# Minibinder variants against a PIN domain-containing protein

An alanine lay at the heart of the site on the target, a PIN domain-containing protein, its small side chain leaving both a nonpolar surface and the backbone within a binder's reach.

Target sequence: MPGSHASRGALRVVLDSNVWIDILVFDDPHTRPIRAALESGALAALIDARCLAELTYVLDYPQFVERNVDKSAALAVVARLAQLVELAAQPEDARPLPKCKDRDDQKFLELAHAAQAHWLISKDRAVLKLAKRIARDFGFQIAQPAPFAASLSEAPGGSASASTNAATPAVETPV

Starting minibinder: MSAKQIIEGLQEILAILEEEEAKQGKNSEEMVKFVFRLLQLIFRLEDRYARSKGFSPPARRRSQ

Computed backbone of the complex, before any changes:
Amino acid sequence: MPGSHASRGALRVVLDSNVWIDILVFDDPHTRPIRAALESGALAALIDARCLAELTYVLDYPQFVERNVDKSAALAVVARLAQLVELAAQPEDARPLPKCKDRDDQKFLELAHAAQAHWLISKDRAVLKLAKRIARDFGFQIAQPAPFAASLSEAPGGSASASTNAATPAVETPV
Amino acid sequence: MSAKQIIEGLQEILAILEEEEAKQGKNSEEMVKFVFRLLQLIFRLEDRYARSKGFSPPARRRSQ
């Protein structure tokens, strides 16, 4: 029995590659509440082919090979915790997303918007700079992993703070 | 064919795909998606099989 029954109310999140690495490779204490929430179903991680390909590539970096990181095992964890989404073509008159100066990170903004994520969790300052505009104009939040994780740990009455825009529209969480 | 045999066959396919990817996979996005879905299928079948055998204590209680 899932501790949350949150299958319908799960917060949809997009994690950038470095946040995935913190979870998969480093077991970073600041990301443990995020991993626990993914395991319990309180968070639903979303990933598309481009973001998955980047993560797959990053796991081949020499620093991880030197640590004997089991890439196949790490990707198996991602396959268990995340949902692979297919992004539809954008509408003709879709409001354009702000452009991130780090062009390699634009795909995470695109994924979060197109898949109707509630949160994009990133360590990249160029992405984080867009947080206010994104929240106002596109309705999803951008946060660093540590503050986001802390808000999950404080869940008592704090669900309002963690989910400033809780929201609903998650139609399917097909498993 | 038993569920165990099916899972073993899928794992063998996965190993072949991983070997081909290491040899310079093309269409990396399409291959990446396929491998991801195969991993998900293996996980779901393993979980379902464990449940059908009654209590293999480990899988269970994966949630409270």
């Amino acid at each position: 029995m899932p501790g949350s029954h949150a299958s319908r109310g799960a917060l949809r999140v997009v994690l950038d590659s470095n946040v995935w690495i913190d979870i998969l490779v480093f077991d970073d204490p600041h990301t443990r509440p995020i991993r626990a929430a993914l395991e319990s179903g309180a968070l639903a991680a979303l990933i598309d082919a481009r973001c998955l390909a980047e993560l797959t590539y990053v796991l081949d970096y020499p620093q991880f090979v030197e640590r004997n990181v089991d890439k196949s095992a790490a990707l198996a964890v991602v396959a268990r915790l995340a949902q692979l989404v297919e992004l539809a073509a954008q509408p003709e008159d879709a409001r354009p997303l702000p452009k991130c100066k780090d062009r390699d990170d634009q795909k995470f903004l695109e994924l979060a918007h197109a898949a109707q994520a509630h949160w994009l969790i990133s360590k990249d300052r160029a992405v984080l700079k867009l947080a206010k505009r994104i929240a106002r104009d596109f309705g999803f939040q951008i946060a660093q992993p540590a503050p986001f994780a802390a808000s999950l740990s404080e869940a008592p009455g704090g669900s309002a703070s963690a989910s400033t825009n809780a929201a609903t529209p998650a139609v399917e969480t097909p498993v | 064919m038993s569920a165990k045999q099916i899972i073993e066959g899928l794992q063998e396919i996965l190993a072949i795909l991983e070997e081909e990817e290491a040899k310079q996979g093309k269409n990396s996005e399409e291959m990446v998606k396929f491998v991801f879905r195969l991993l998900q299928l293996i996980f779901r079948l393993e979980d379902r099989y464990a449940r059908s055998k009654g209590f293999s204590p480990p899988a269970r209680r994966r949630s409270q």

That residue, target Ala79, faced the binder's second helix from a largely hydrophobic patch edged by the target's Arg50, Arg80 and Glu86. All structures and outcomes here came from computation, and none was measured in an experiment.

## Candidate 1: p.Glu18Asp and p.Gln40Phe

Together, p.Glu18Asp in helix 1 and p.Gln40Phe in helix 2 were predicted to destabilize the complex severely. Glu18 had hydrogen-bonded to target Ser72, and Gln40 to the backbone of target Ala79 and Ala82. Aspartate has less reach and a phenyl ring cannot make those bonds, but no reliable pose emerged, and neither mutation could be blamed alone.

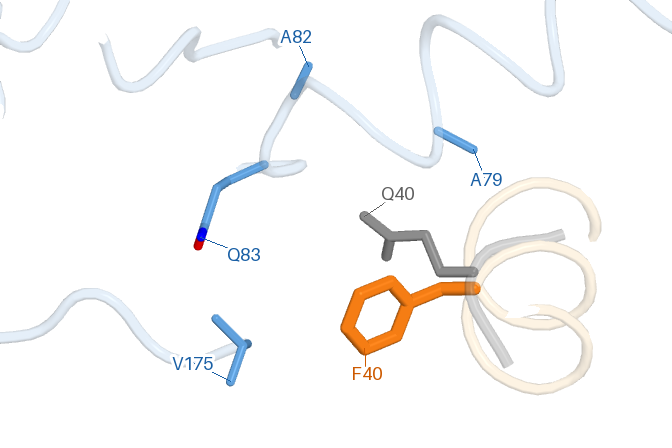
The p.Gln40Phe variant laid onto the earlier pose, with the old side chain gray, the new one orange, and target residues including Ala79, Ala82 and Gln83 blue. Throughout, dashed lines are the polar contacts of just the one model drawn; the text goes by what most predictions agree on, which may be fewer bonds.

## Candidate 2: p.Phe36Met

Computed binding went down sharply with p.Phe36Met, in the middle of helix 2. The ring had nestled among target Ile47, Leu52, Val78, Ala79, Ala82 and Leu84. The variant could not be placed with confidence, but flexible methionine probably filled this hollow less well.

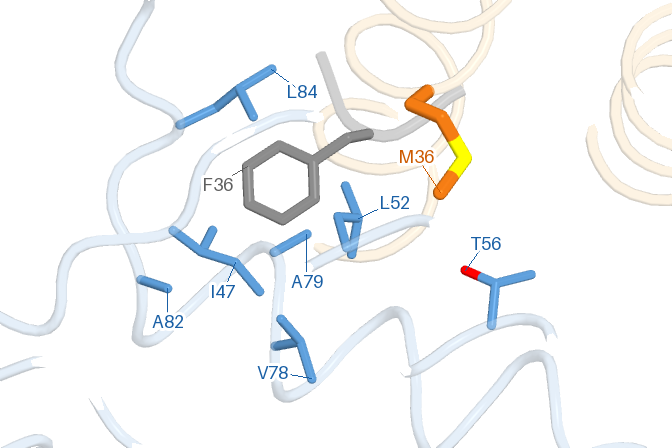
The p.Phe36Met mutation amid target Ile47, Leu52, Val78, Ala79, Ala82 and Leu84.

## Candidate 3: p.Phe36Val

At the same position, p.Phe36Val was predicted to be very harmful. No trustworthy pose was found. Valine is much shorter than phenylalanine, so hydrophobicity without the ring's size and shape seemed insufficient. The starting design remained the best so far.

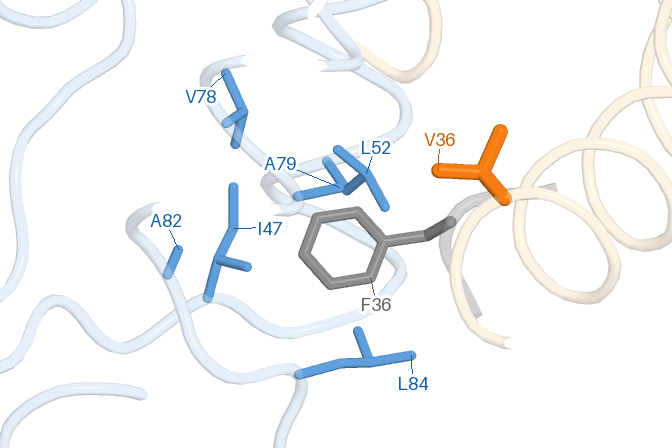
The p.Phe36Val variant laid onto the earlier pose, near target Ile47, Leu52, Val78 and Leu84.

## Candidate 4: p.Leu39Val

The helix 2 mutation p.Leu39Val was predicted to improve binding and was carried forward. Leucine had rested against target Leu75, Ala76 and Ala79, whereas valine touched only the alanines. A compact side chain may have fitted more comfortably against this stretch of target helix.

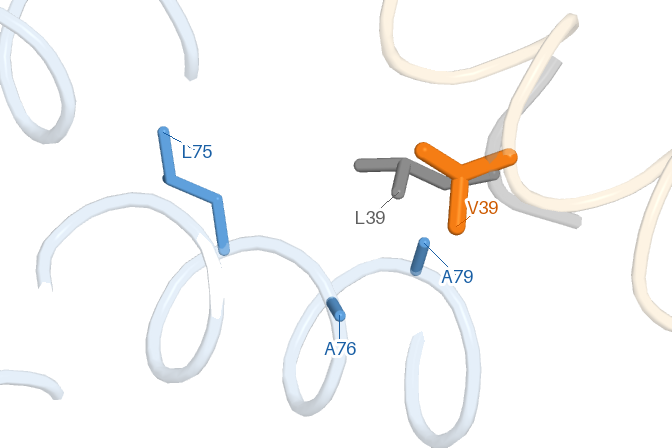
The p.Leu39Val mutation opposite target Leu75, Ala76 and Ala79.

## Candidate 5: p.Arg37Pro and p.Val39Ser

Combining p.Arg37Pro with p.Val39Ser was predicted to impair binding greatly, and the pose became uncertain. Arg37 had leaned on target Leu84 and formed a salt bridge with target Glu86. Proline removes that charge and could distort helix 2, while serine is a polar partner for target Ala76 and Ala79. Either might have been responsible.

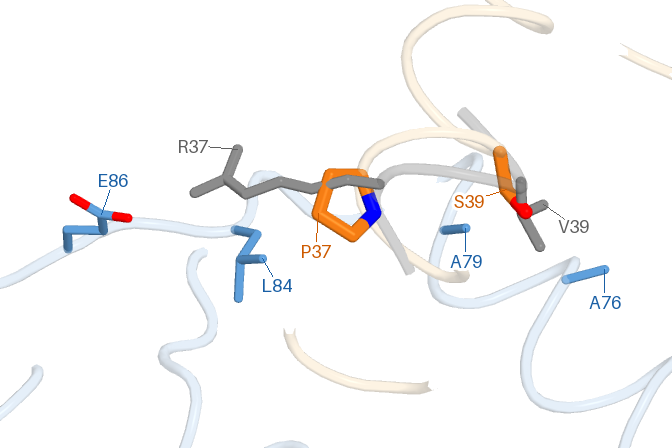
The p.Arg37Pro and p.Val39Ser mutations with target Ala76, Ala79, Leu84 and Glu86.

## Candidate 6: p.Val32Ser

A large drop in computed binding followed p.Val32Ser in helix 2. Valine had covered target Leu52 and Ala53. There was no dependable pose to inspect, but a small hydroxyl-bearing side chain likely suited that nonpolar surface poorly.

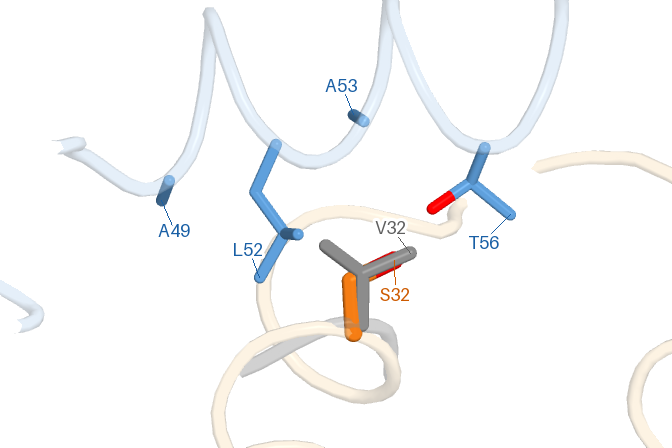
The p.Val32Ser mutation near target Ala49, Leu52, Ala53 and Thr56.

## Candidate 7: p.Lys33Val

Next along the helix, p.Lys33Val was predicted to stabilize the complex and joined the best design so far. Valine kept lysine's contacts with target Ala49 and Leu84 but gave up the salt bridge to target Glu86. Binder Val32 also lost target Ala53, and binder Phe36 lost target Ile47 and Ala82. These losses did not explain the gain, though an exposed salt bridge is often worth little and the position may have favored a nonpolar residue.

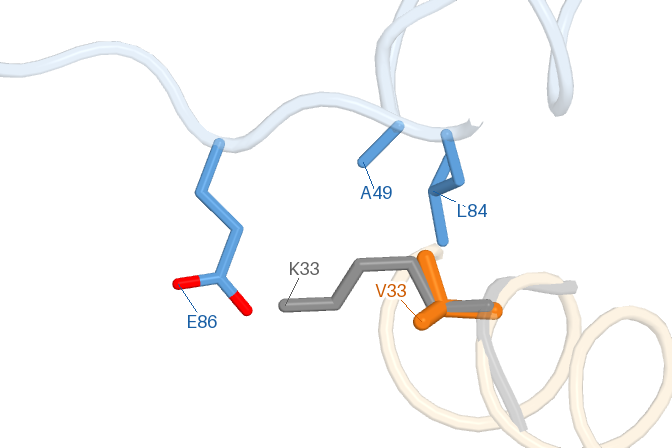
The p.Lys33Val mutation beside target Ala49, Leu84 and Glu86.

## Candidate 8: p.Glu18Asp and p.Phe43Val

The pair p.Glu18Asp and p.Phe43Val was predicted to be harmful. Asp18 lacked the hydrogen bond to target Ser72. In helix 2, Phe43 had by now spanned target Ala76, Ala79 and Arg80, and valine missed Ala79. The binder shifted, its Val32 regaining target Ala53 while its Gln40 lost the hydrogen bonds to the target backbone. Either shortened side chain could have caused this.

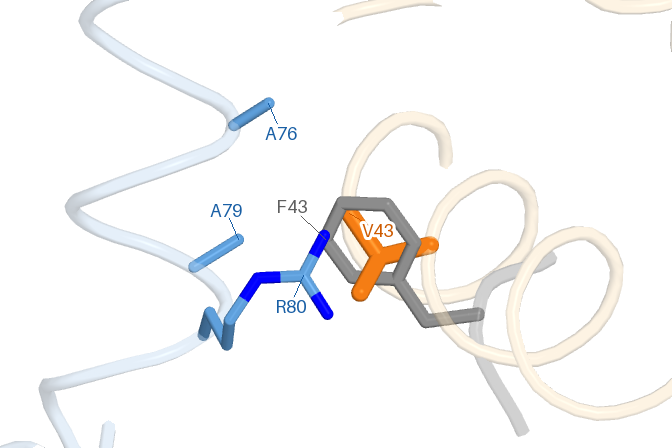
The p.Phe43Val mutation facing target Ala76, Ala79 and Arg80.

## Candidate 9: p.Glu29Phe

With p.Glu29Phe, early in helix 2, computed binding fell steeply. Glutamate had lain against target Ala49 and Arg50. A bulky, uncharged ring may have been ill suited beside the arginine, although no credible pose was available to confirm it.

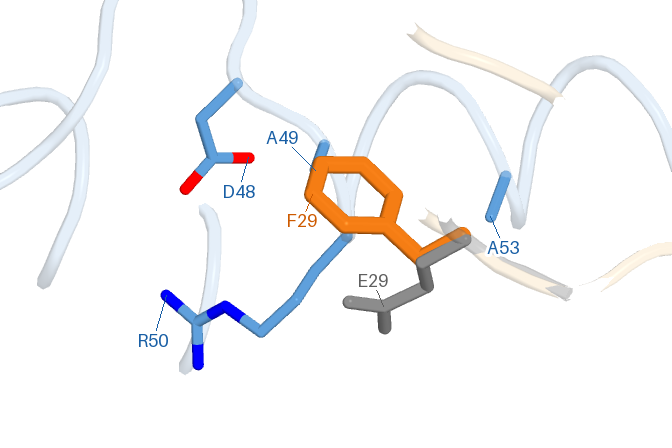
The p.Glu29Phe variant laid onto the earlier pose, by target Asp48, Ala49, Arg50 and Ala53.

## Candidate 10: p.Phe55Leu and p.Arg60Asp

Jointly, p.Phe55Leu in a loop and p.Arg60Asp in helix 3 were predicted to be helpful, and both were kept. Neither position touched the target consistently before or after. Binder Arg62 gained a contact with target Ala73, but the cause of the improvement remained unclear.

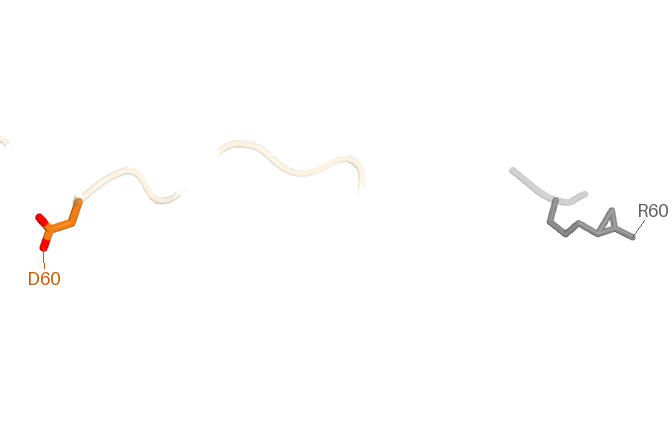
The p.Arg60Asp mutation, with the old binder laid onto the new pose and no target residue close enough to draw.

## Candidate 11: p.Val32Gln and p.Arg44Val

In helix 2, p.Val32Gln with p.Arg44Val was predicted to destabilize the complex markedly. Val32 had contacted target Leu52 and Thr56, and glutamine traded Leu52 for Ala53. Arg44 had only grazed target Met1, and its replacement made no lasting contact. Binder Glu18 lost its bond to target Ser72, and binder Glu29 exchanged target Arg50 for Ala53. As with serine, polarity at position 32 was a plausible cause, though not isolated here.

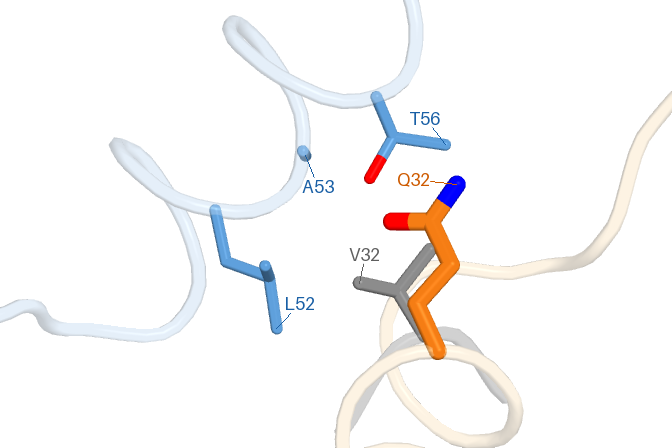
The p.Val32Gln mutation against target Leu52, Ala53 and Thr56.

## Candidate 12: p.Glu21Phe and p.Glu29Leu

Computed binding went down when p.Glu21Phe accompanied p.Glu29Leu. In helix 1, Glu21 had formed a salt bridge with target Lys71 despite the like charge of target Asp60 nearby, while phenylalanine found no stable partner. Leu29 kept target Arg50 but lost Ala49. The pose moved, separating binder Val32 from target Thr56 and binder Arg62 from target Ala73. One or both acids may have complemented the site's basic rim.

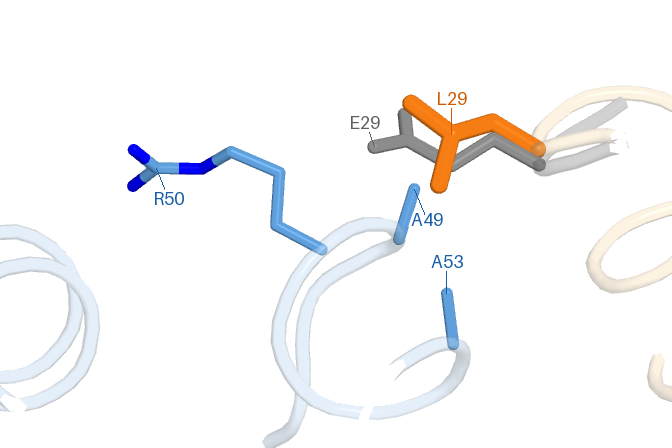
The p.Glu29Leu mutation near target Ala49, Arg50 and Ala53.

## Candidate 13: p.Phe43Tyr

Adding a hydroxyl through p.Phe43Tyr was predicted to impair binding. The ring stayed on target Arg80 but left Ala76 and Ala79, and binder Val32 lost target Thr56. A new salt bridge from binder Asp60 to target Arg80 apparently did not repay the lost packing.

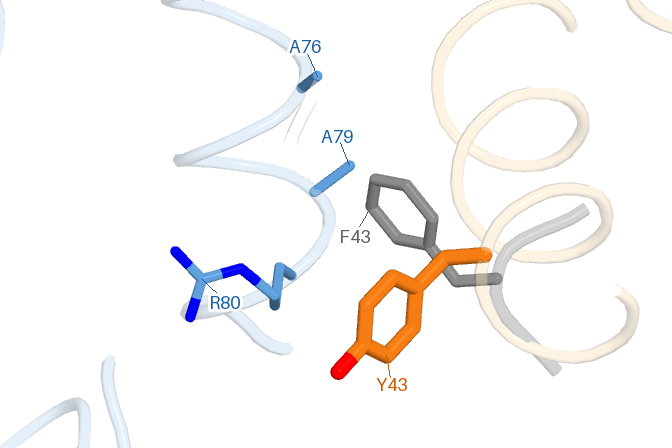
The p.Phe43Tyr mutation beside target Ala76, Ala79 and Arg80.

## Candidate 14: p.Phe36Val

Repeated on the best design so far, p.Phe36Val was again predicted to be highly harmful. This time the contacts could be read: valine reached target Leu52 and Ala79 but no longer Val78 or Leu84, and binder Phe43 lost target Ala79. This supported the idea of an underfilled hollow.

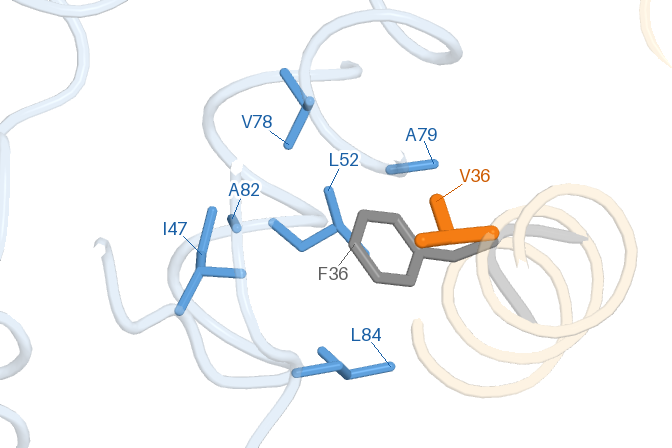
The p.Phe36Val mutation among target residues including Leu52, Val78, Ala79 and Leu84.

## Candidate 15: p.Gly25Leu and p.Asn27Pro

Computed binding went up with p.Gly25Leu and p.Asn27Pro, in the loop between helices 1 and 2, and both were retained. Neither original residue had engaged the target steadily. Pro27 now rested on target Thr56 and Tyr57, and Leu25 brushed that tyrosine. Binder Val32 recovered target Ala53 and binder Phe36 recovered target Ile47 and Ala82, while binder Arg62 left target Ala73. Added nonpolar contact and a stiffer loop may both have contributed, but the credit could not be divided.

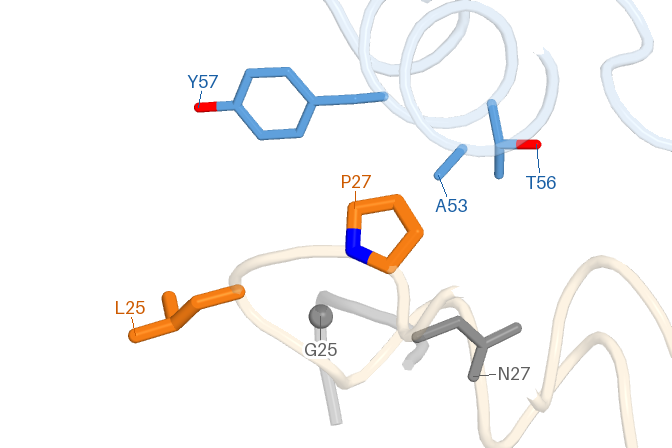
The p.Gly25Leu and p.Asn27Pro mutations near target Ala53, Thr56 and Tyr57.

## Candidate 16: p.Pro27Ala and p.Val39Ile

Introducing p.Pro27Ala with p.Val39Ile was predicted to impair binding severely. Ala27 lost the contacts with target Thr56 and Tyr57, whereas Ile39 still met target Ala76 and Ala79. Binder Glu21 parted from target Lys71 and Asp60, and binder Phe36 from target Ile47. The contacts pointed toward the missing proline, but extra bulk at position 39 could also have mattered.

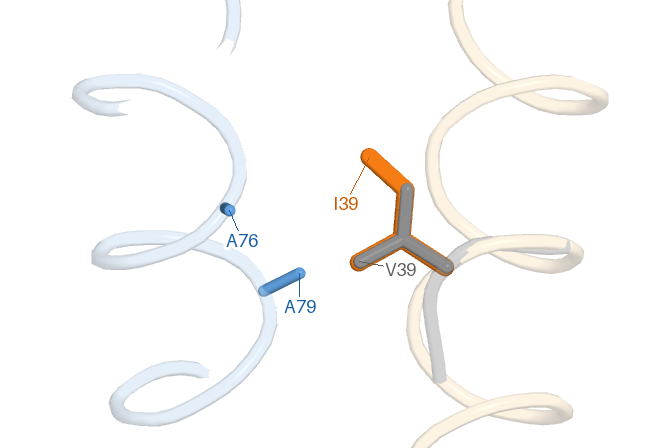
The p.Val39Ile mutation opposite target Ala76 and Ala79.

## The overall best design and the target's preferences

Candidate 15 was the overall best, with predicted binding far better than that of the start. It carried p.Gly25Leu, p.Asn27Pro, p.Lys33Val, p.Leu39Val, p.Phe55Leu and p.Arg60Asp.

Final sequence: MSAKQIIEGLQEILAILEEEEAKQLKPSEEMVVFVFRLVQLIFRLEDRYARSKGLSPPADRRSQ

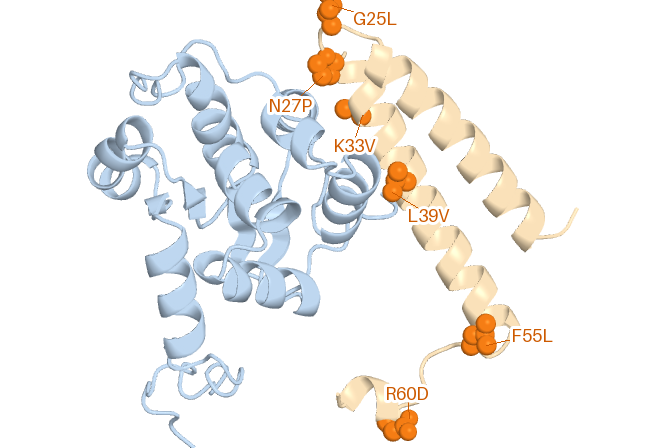
The final complex, with the target pale blue, the binder pale orange and side chains that differ from the start as orange spheres.

The predictions favored a closely fitted nonpolar face on binder helix 2. Phenylalanine at 36 filled the hollow around target Leu52, Val78 and Leu84, phenylalanine at 43 covered target Ala76, Ala79 and Arg80, and compact valines suited 32, 33 and 39. Binder Leu25 and Pro27, favored as a pair, extended this face toward target Tyr57.

Around that core, the best design kept Glu18 for target Ser72, Glu21 for target Lys71, Glu29 beside target Arg50, Arg37 for target Glu86 and Gln40 for the target backbone, although only Glu29 was tested alone. The predictions argued against replacing the ring at binder position 36 with an aliphatic side chain, and against polar residues at 32, tyrosine at 43 and phenylalanine at 29. Extra bulk at 39 was also disfavored, as was, less certainly, proline within the binding helix.